Designing a small helical binder for ATP synthase subunit delta

An arginine, long and positively charged, stands at one end of a helical site on ATP synthase subunit delta. Beyond it lie a serine, two glutamates and a patch of leucines and phenylalanine beside a lysine. The binder is a 64-residue miniprotein.

Target sequence: MADETKATDAGQRYAQSLFELTIENNQLTKVEADLKSLRAMVAASTDLRRLLESPAFSAEDKAKGLTAVAAKAGFQLLTAKFLGLVASNGRAGDLMGAITAFVEMSAQHRGVVTAEVVTASALTAAQLKGVSTAVASALGKTPEISTRVDPSILGGIKVRVGSRLFDASLRSKLDSLKFALKRA

Starting binder: DEEKKKERKEAIKSIAKRFAKRSGEDAAEDIIAYIDMYSEYKGFSKETKEELFEFFEELEKESR

Predicted structure:
Amino acid sequence: MADETKATDAGQRYAQSLFELTIENNQLTKVEADLKSLRAMVAASTDLRRLLESPAFSAEDKAKGLTAVAAKAGFQLLTAKFLGLVASNGRAGDLMGAITAFVEMSAQHRGVVTAEVVTASALTAAQLKGVSTAVASALGKTPEISTRVDPSILGGIKVRVGSRLFDASLRSKLDSLKFALKRA
Amino acid sequence: DEEKKKERKEAIKSIAKRFAKRSGEDAAEDIIAYIDMYSEYKGFSKETKEELFEFFEELEKESR
């Protein structure tokens, strides 16, 4: 699957709750590692995917199965409780999206900012480095950059940082980038 | 017992802290899910969990 599964509203809520608890209990790194491991297991196992998605399993069966996986893998108690809770509430199908949301929250907590850069034509390696540097300068930290080409923006650049938040310092840097890219 | 009373007090403090950090975009459902997860992690009884929900409802009524 080329794209990660997006969280539903329920998945987002479960992820946020778990995230807050990991911060309070100083378990963020360990729980994140457990969830990434589970995501890899689901990607590699048709049986585990079926456990999460199939209506043939009751919520109780899904919770028992996920708890057993957590125990065998040696996951943290908080991780195991999370998996059981989500499954017992009938939301095992939301679990992969919840993991995606949790990983994003962890990245934001570490100060890793994601930025989507949309341009009219594909950026060269030099241009991409320039964009990354400008965004990093404006934010004070190195972003994870993804790029997308949209010819309809007529030679401009759009930068989305997080949930579309723009501050004055970022806007100034983006305006400088728009001017520089105009010649390219 | 005394240990469970201490855990309940800690849960109440945690819920209040989460509520105080609440942005205008946080839905009540976010706090409800937090209480669910906290209760599951601590192994709270159904009665204790219901008390935590009632505490949150009082906090919400006091806010405008």

All structures here are computed, and every rise or fall in binding is a prediction that no measurement has checked.

At the start, the binder's first helix meets target E20 and E24. Its second helix runs along the site: E29, D30 and A33 meet target R13, Y34 covers S17, E20 and L21, and M37, Y38, E40 and Y41 lie against the leucine patch and K81. Each mutant is built on the baseline, the best design so far, and compared with it. All changes are in the binder.

E29D/Y38W is predicted to weaken binding greatly. In the baseline, E29 rests against target R13 and Y38 against L21. The mutant has no reliable pose, so its contacts are unknown. A shorter acid or a bulkier ring could be responsible.

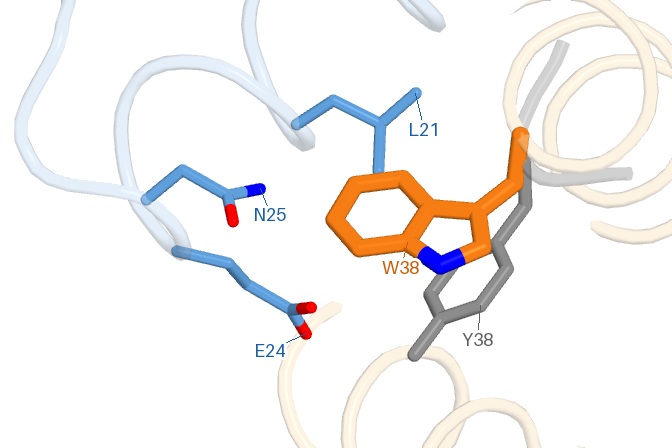
Y38W overlaid on the baseline pose near target L21, E24 and N25, with the old side chain gray, the new one orange and target residues blue. In every panel, a dashed line is a polar contact in that particular model; the description keeps to bonds found in a majority of the models.

With K17R/R18M, computed binding goes up. In the first helix, K17 only grazes target E24, whereas R17 forms a salt bridge with it, plausibly helped by arginine's broad charged group. M18 lies against E20 as R18 did, and binder M37 gains contact with target S17. Both changes enter the baseline.

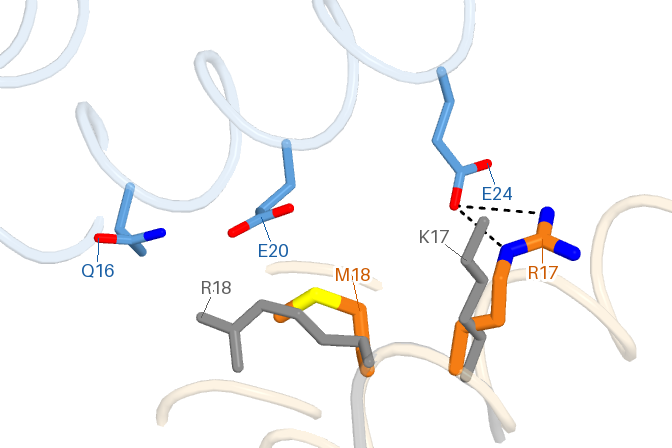
K17R and R18M with target Q16, E20 and E24.

D36T/Y41F is predicted to impair binding severely. Baseline D36 just brushes target L85, while Y41 lies on L77 and L78 and hydrogen-bonds to Q27. Phenylalanine lacks the hydroxyl for that bond, a possible cost, but no dependable pose emerges to confirm it.

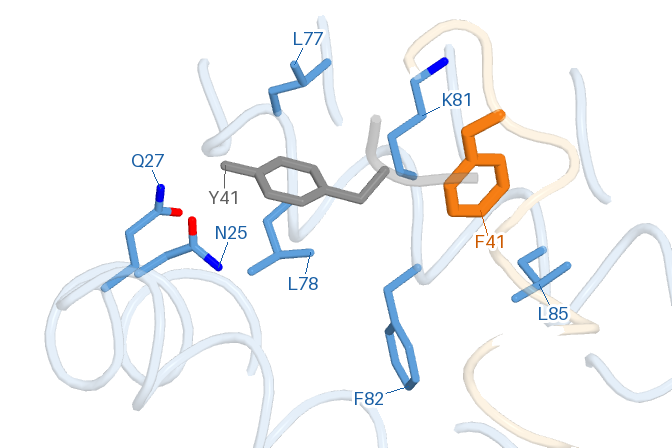
Y41F overlaid on the baseline pose near target Q27, L77 and L78.

Computed binding drops sharply for M18K/A33L/Y41H. These positions touched target E20, R13 and the Q27/L77/L78 corner, respectively. Histidine is smaller and more polar than tyrosine and may cover the leucines poorly, though with the pose uncertain, no single change can be blamed.

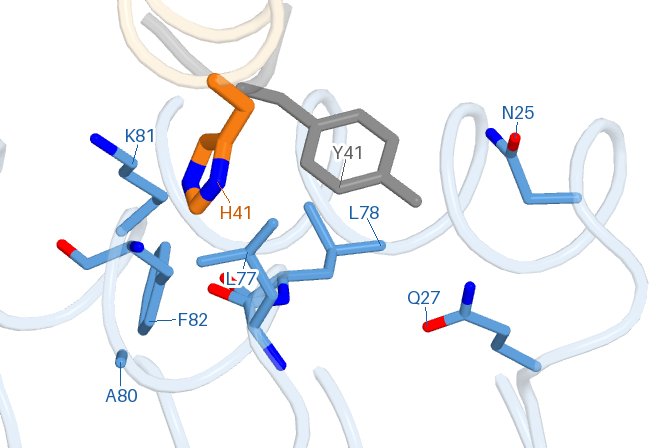
Y41H overlaid on the baseline pose near target Q27, L77 and L78.

D26E/K42H is predicted to weaken binding substantially. D26 forms a salt bridge with target R13, but the longer E26 holds no lasting contact, and binder D30 now packs against that arginine. H42 loses the faint touch K42 had with N25. The acid's reach may matter as well as its charge.

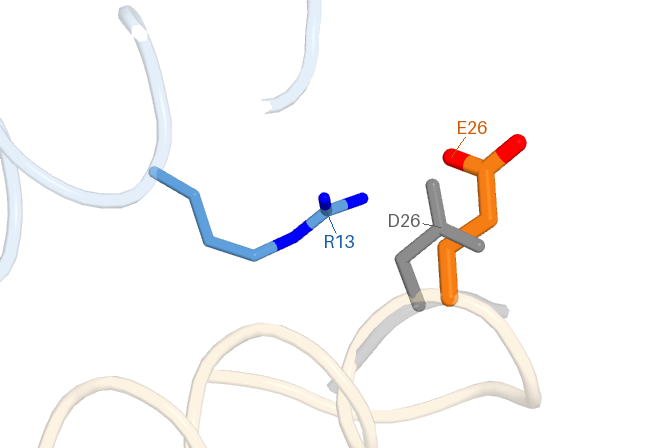
D26E with target R13.

For Y38F/E40Q, computed binding falls steeply. The changes strip the hydroxyl from the ring on target L21 and neutralize the glutamate lying against K81 and L85. Losing a negative charge beside a lysine could hurt, but the model cannot place this mutant with confidence.

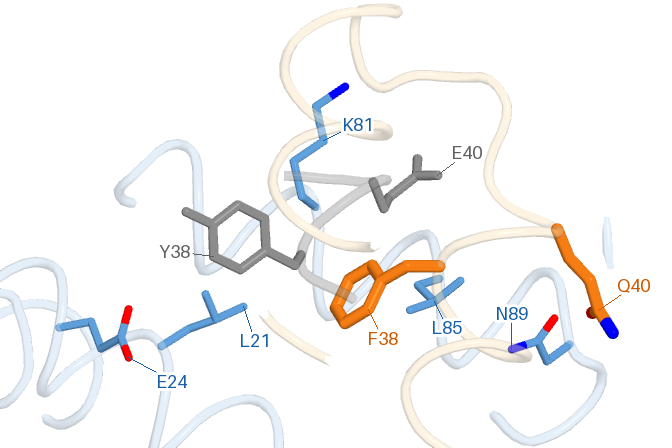
Y38F and E40Q overlaid on the baseline pose near target L21, K81 and L85.

M37L/K46E is predicted to improve binding. Like the methionine, L37 contacts target S17, L21, F82 and L85, but it trades K81 for L18. A branched, less flexible side chain may fit this hydrophobic hollow better. Binder Y41 gains target L21, while E40 leaves K81. Position 46, in the third helix, has no stable target contact either way. Both changes are kept.

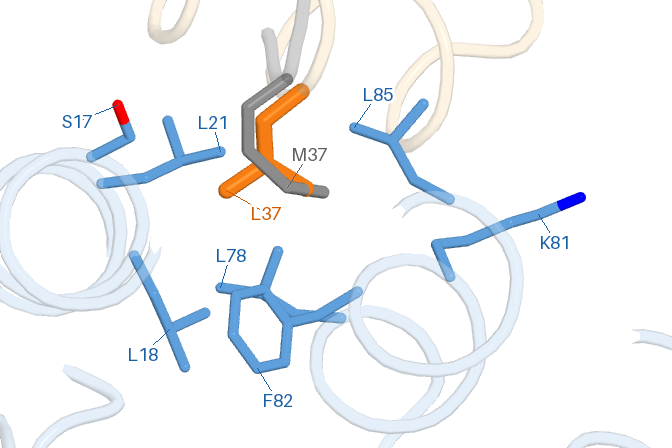
M37L among target S17, L18, L21, K81, F82 and L85.

Y34P/L37Y/E40M brings a large fall in computed binding and leaves no trustworthy pose. Proline removes the ring covering target S17, E20 and L21 and tends to break helices. Tyrosine may overfill the hollow L37 occupies, and methionine replaces the acid beside L85. Any of these could contribute.

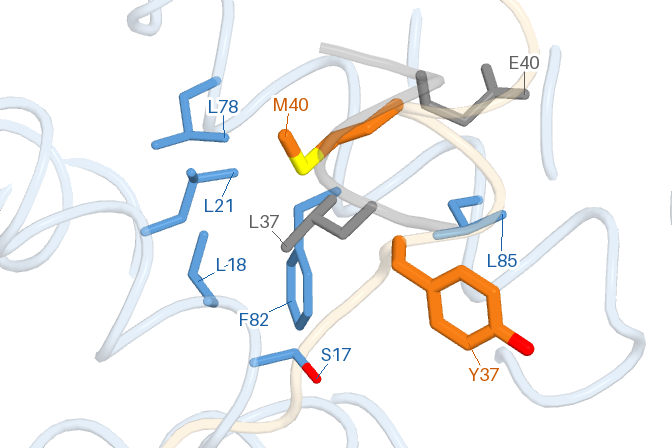
L37Y and E40M overlaid on the baseline pose near target L18, L21, F82 and L85.

E29Y/D30K/Y41H is predicted to impair binding heavily. Baseline E29 and D30 both form salt bridges with target R13. The mutant removes both acids and puts a positive charge there, which probably repels the arginine. It also replaces the tyrosine on L21, L77 and L78. Its own pose is unresolved.

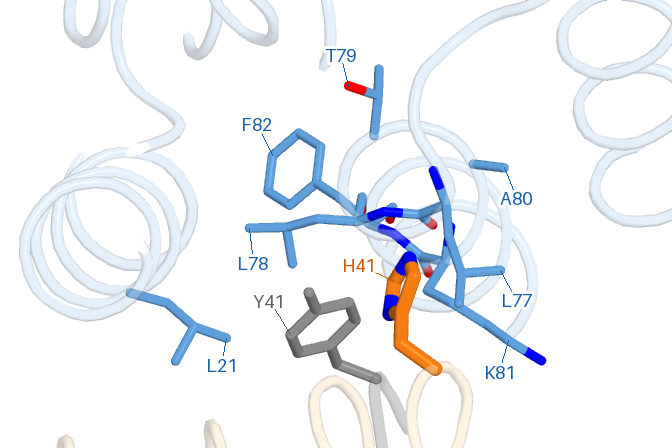
Y41H overlaid on the baseline pose near target L21, L77 and L78.

Computed binding goes far down with M18R/D30Y/L37M. Position 18, beside target E20, and position 37, in the hollow, revert to their starting residues, while a large ring replaces an acid paired with R13. No convincing pose is available to separate these effects.

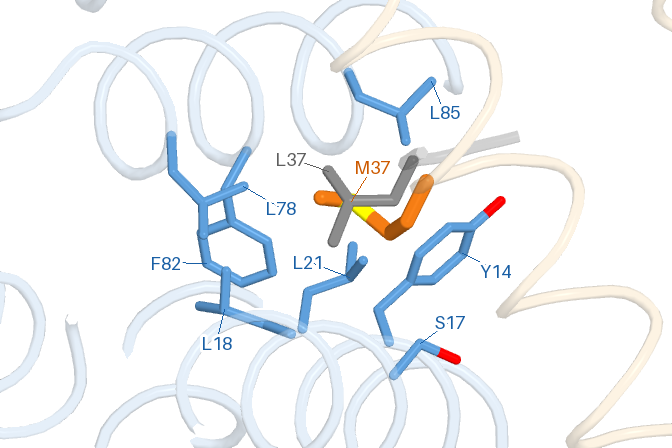
L37M with target L18, L21, F82 and L85.

M18R/E29Q/K42Y is predicted to weaken binding markedly. Glutamine cannot keep the salt bridge from E29 to target R13, a plausible cost. The other changes fall beside E20 and N25, but the mutant's placement is too uncertain to show what they do.

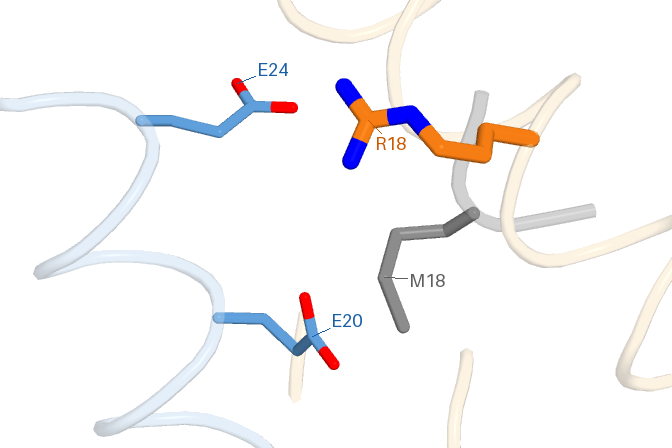
M18R overlaid on the baseline pose near target E20 and E24.

With M18R/A28L/E60L, computed binding goes down. R18 keeps the packing M18 had on target E20 and adds a hydrogen bond to its backbone and a salt bridge to E24. Binder L37 also gains target L78. Positions 28 and 60 have no persistent target contact before or after. The contacts do not explain the decline.

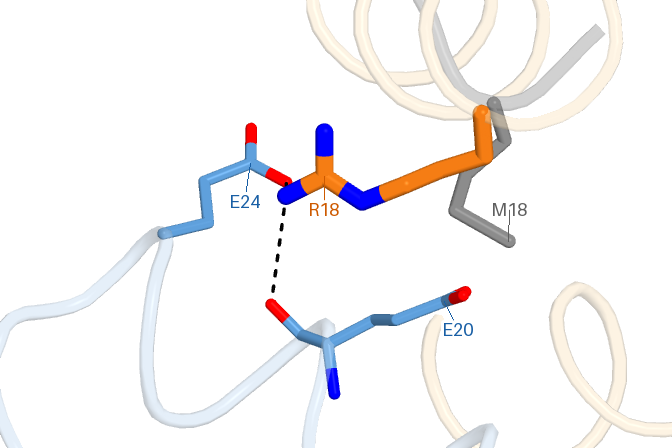
M18R with target E20 and E24.

E10R/E40L is predicted to impair binding strongly. Baseline E10 has no regular contact with the target, and E40 lies against L85. Leucine might seem a natural partner there, yet the mutant finds no reliable pose. Loss of the acid near target K81 is one possible reason.

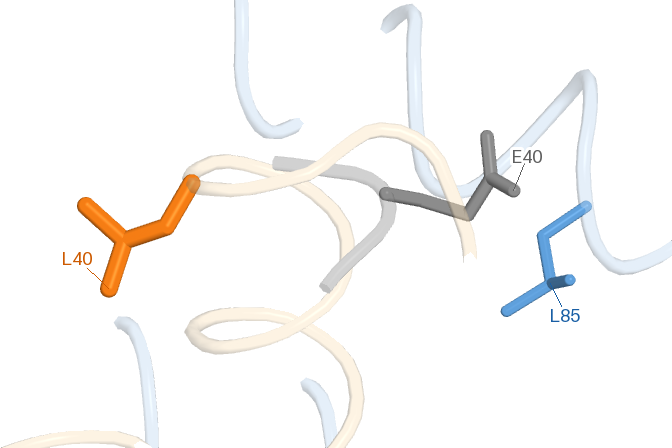
E40L overlaid on the baseline pose near target L85.

D30I/A33I/K42Y is predicted to strengthen binding. I30 gives up the salt bridge to target R13, instead packing against R13 and Q16 and making a backbone hydrogen bond with S17. I33 extends the alanine's contact with R13 to Y14 and S17. Y42 turns a glancing touch on N25 into a hydrogen bond. The isoleucines probably cover more surface, including the arginine's hydrocarbon stem, while binder E29 still pairs with its charge. Elsewhere, binder L37 exchanges target S17 for L78 and K81, E40 shifts from L85 to K81, and Y34 loses its backbone hydrogen bond with S17. All three changes join the baseline.

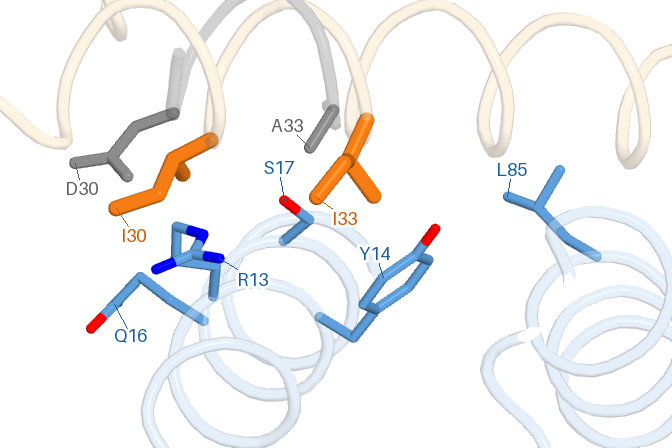
D30I and A33I with target R13, Y14, Q16 and S17.

E10R/Y38A leaves computed binding essentially unchanged. A38 still touches target L21, suggesting the ring is dispensable here, and R10, previously out of contact, only skims E24 and N25. Salt bridges rearrange: binder R17 moves from target E24 to E20, K21 loses E20, and E40 gains one with K81. Binder Y34 also picks up contact with E24. The baseline stays as it is.

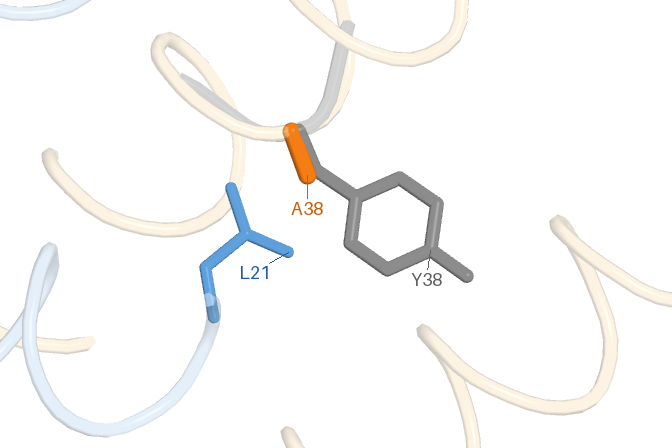
Y38A with target L21.

The best design carries K17R/R18M/D30I/A33I/M37L/K42Y/K46E. It has a confidently modelled interface and is predicted to bind far better than the start.

Final binder: DEEKKKERKEAIKSIARMFAKRSGEDAAEIIIIYIDLYSEYYGFSEETKEELFEFFEELEKESR

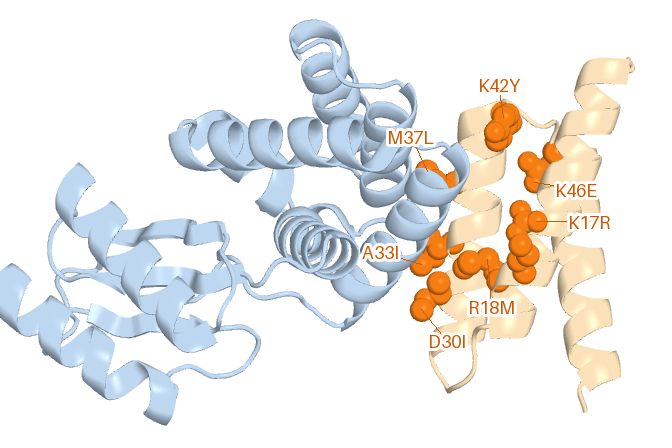
The final complex, with the target pale blue, the binder pale orange and side chains that differ from the start as orange spheres.

The predictions favor a hydrophobic second helix with polar partners around it, although every change was tested in combination and individual roles remain inferences. Binder position 37 suits a leucine, set among target L18, L21, L78, F82 and L85. Y34 covers target S17, E20 and L21, and Y41 lies on L77 and L78 with a hydrogen bond to Q27. Position 38 appears to tolerate a small side chain. Around target R13, the favored arrangement is isoleucines at binder positions 30 and 33, with the acids D26 and E29 retained. At the edges, binder R17 and K21 supply positive charge for target E24 and E20, M18 rests on E20, E40 sits by K81, and Y42 hydrogen-bonds to N25.

The predictions argue against replacing binder E29, E40 or Y41, since every mutant that does so is computed to bind much more weakly. Lengthening D26, or introducing lysine at 30, proline at 34 or tyrosine at 37, also warrants caution. Extra polar contacts, such as those of arginine at 18, do not guarantee better predicted binding.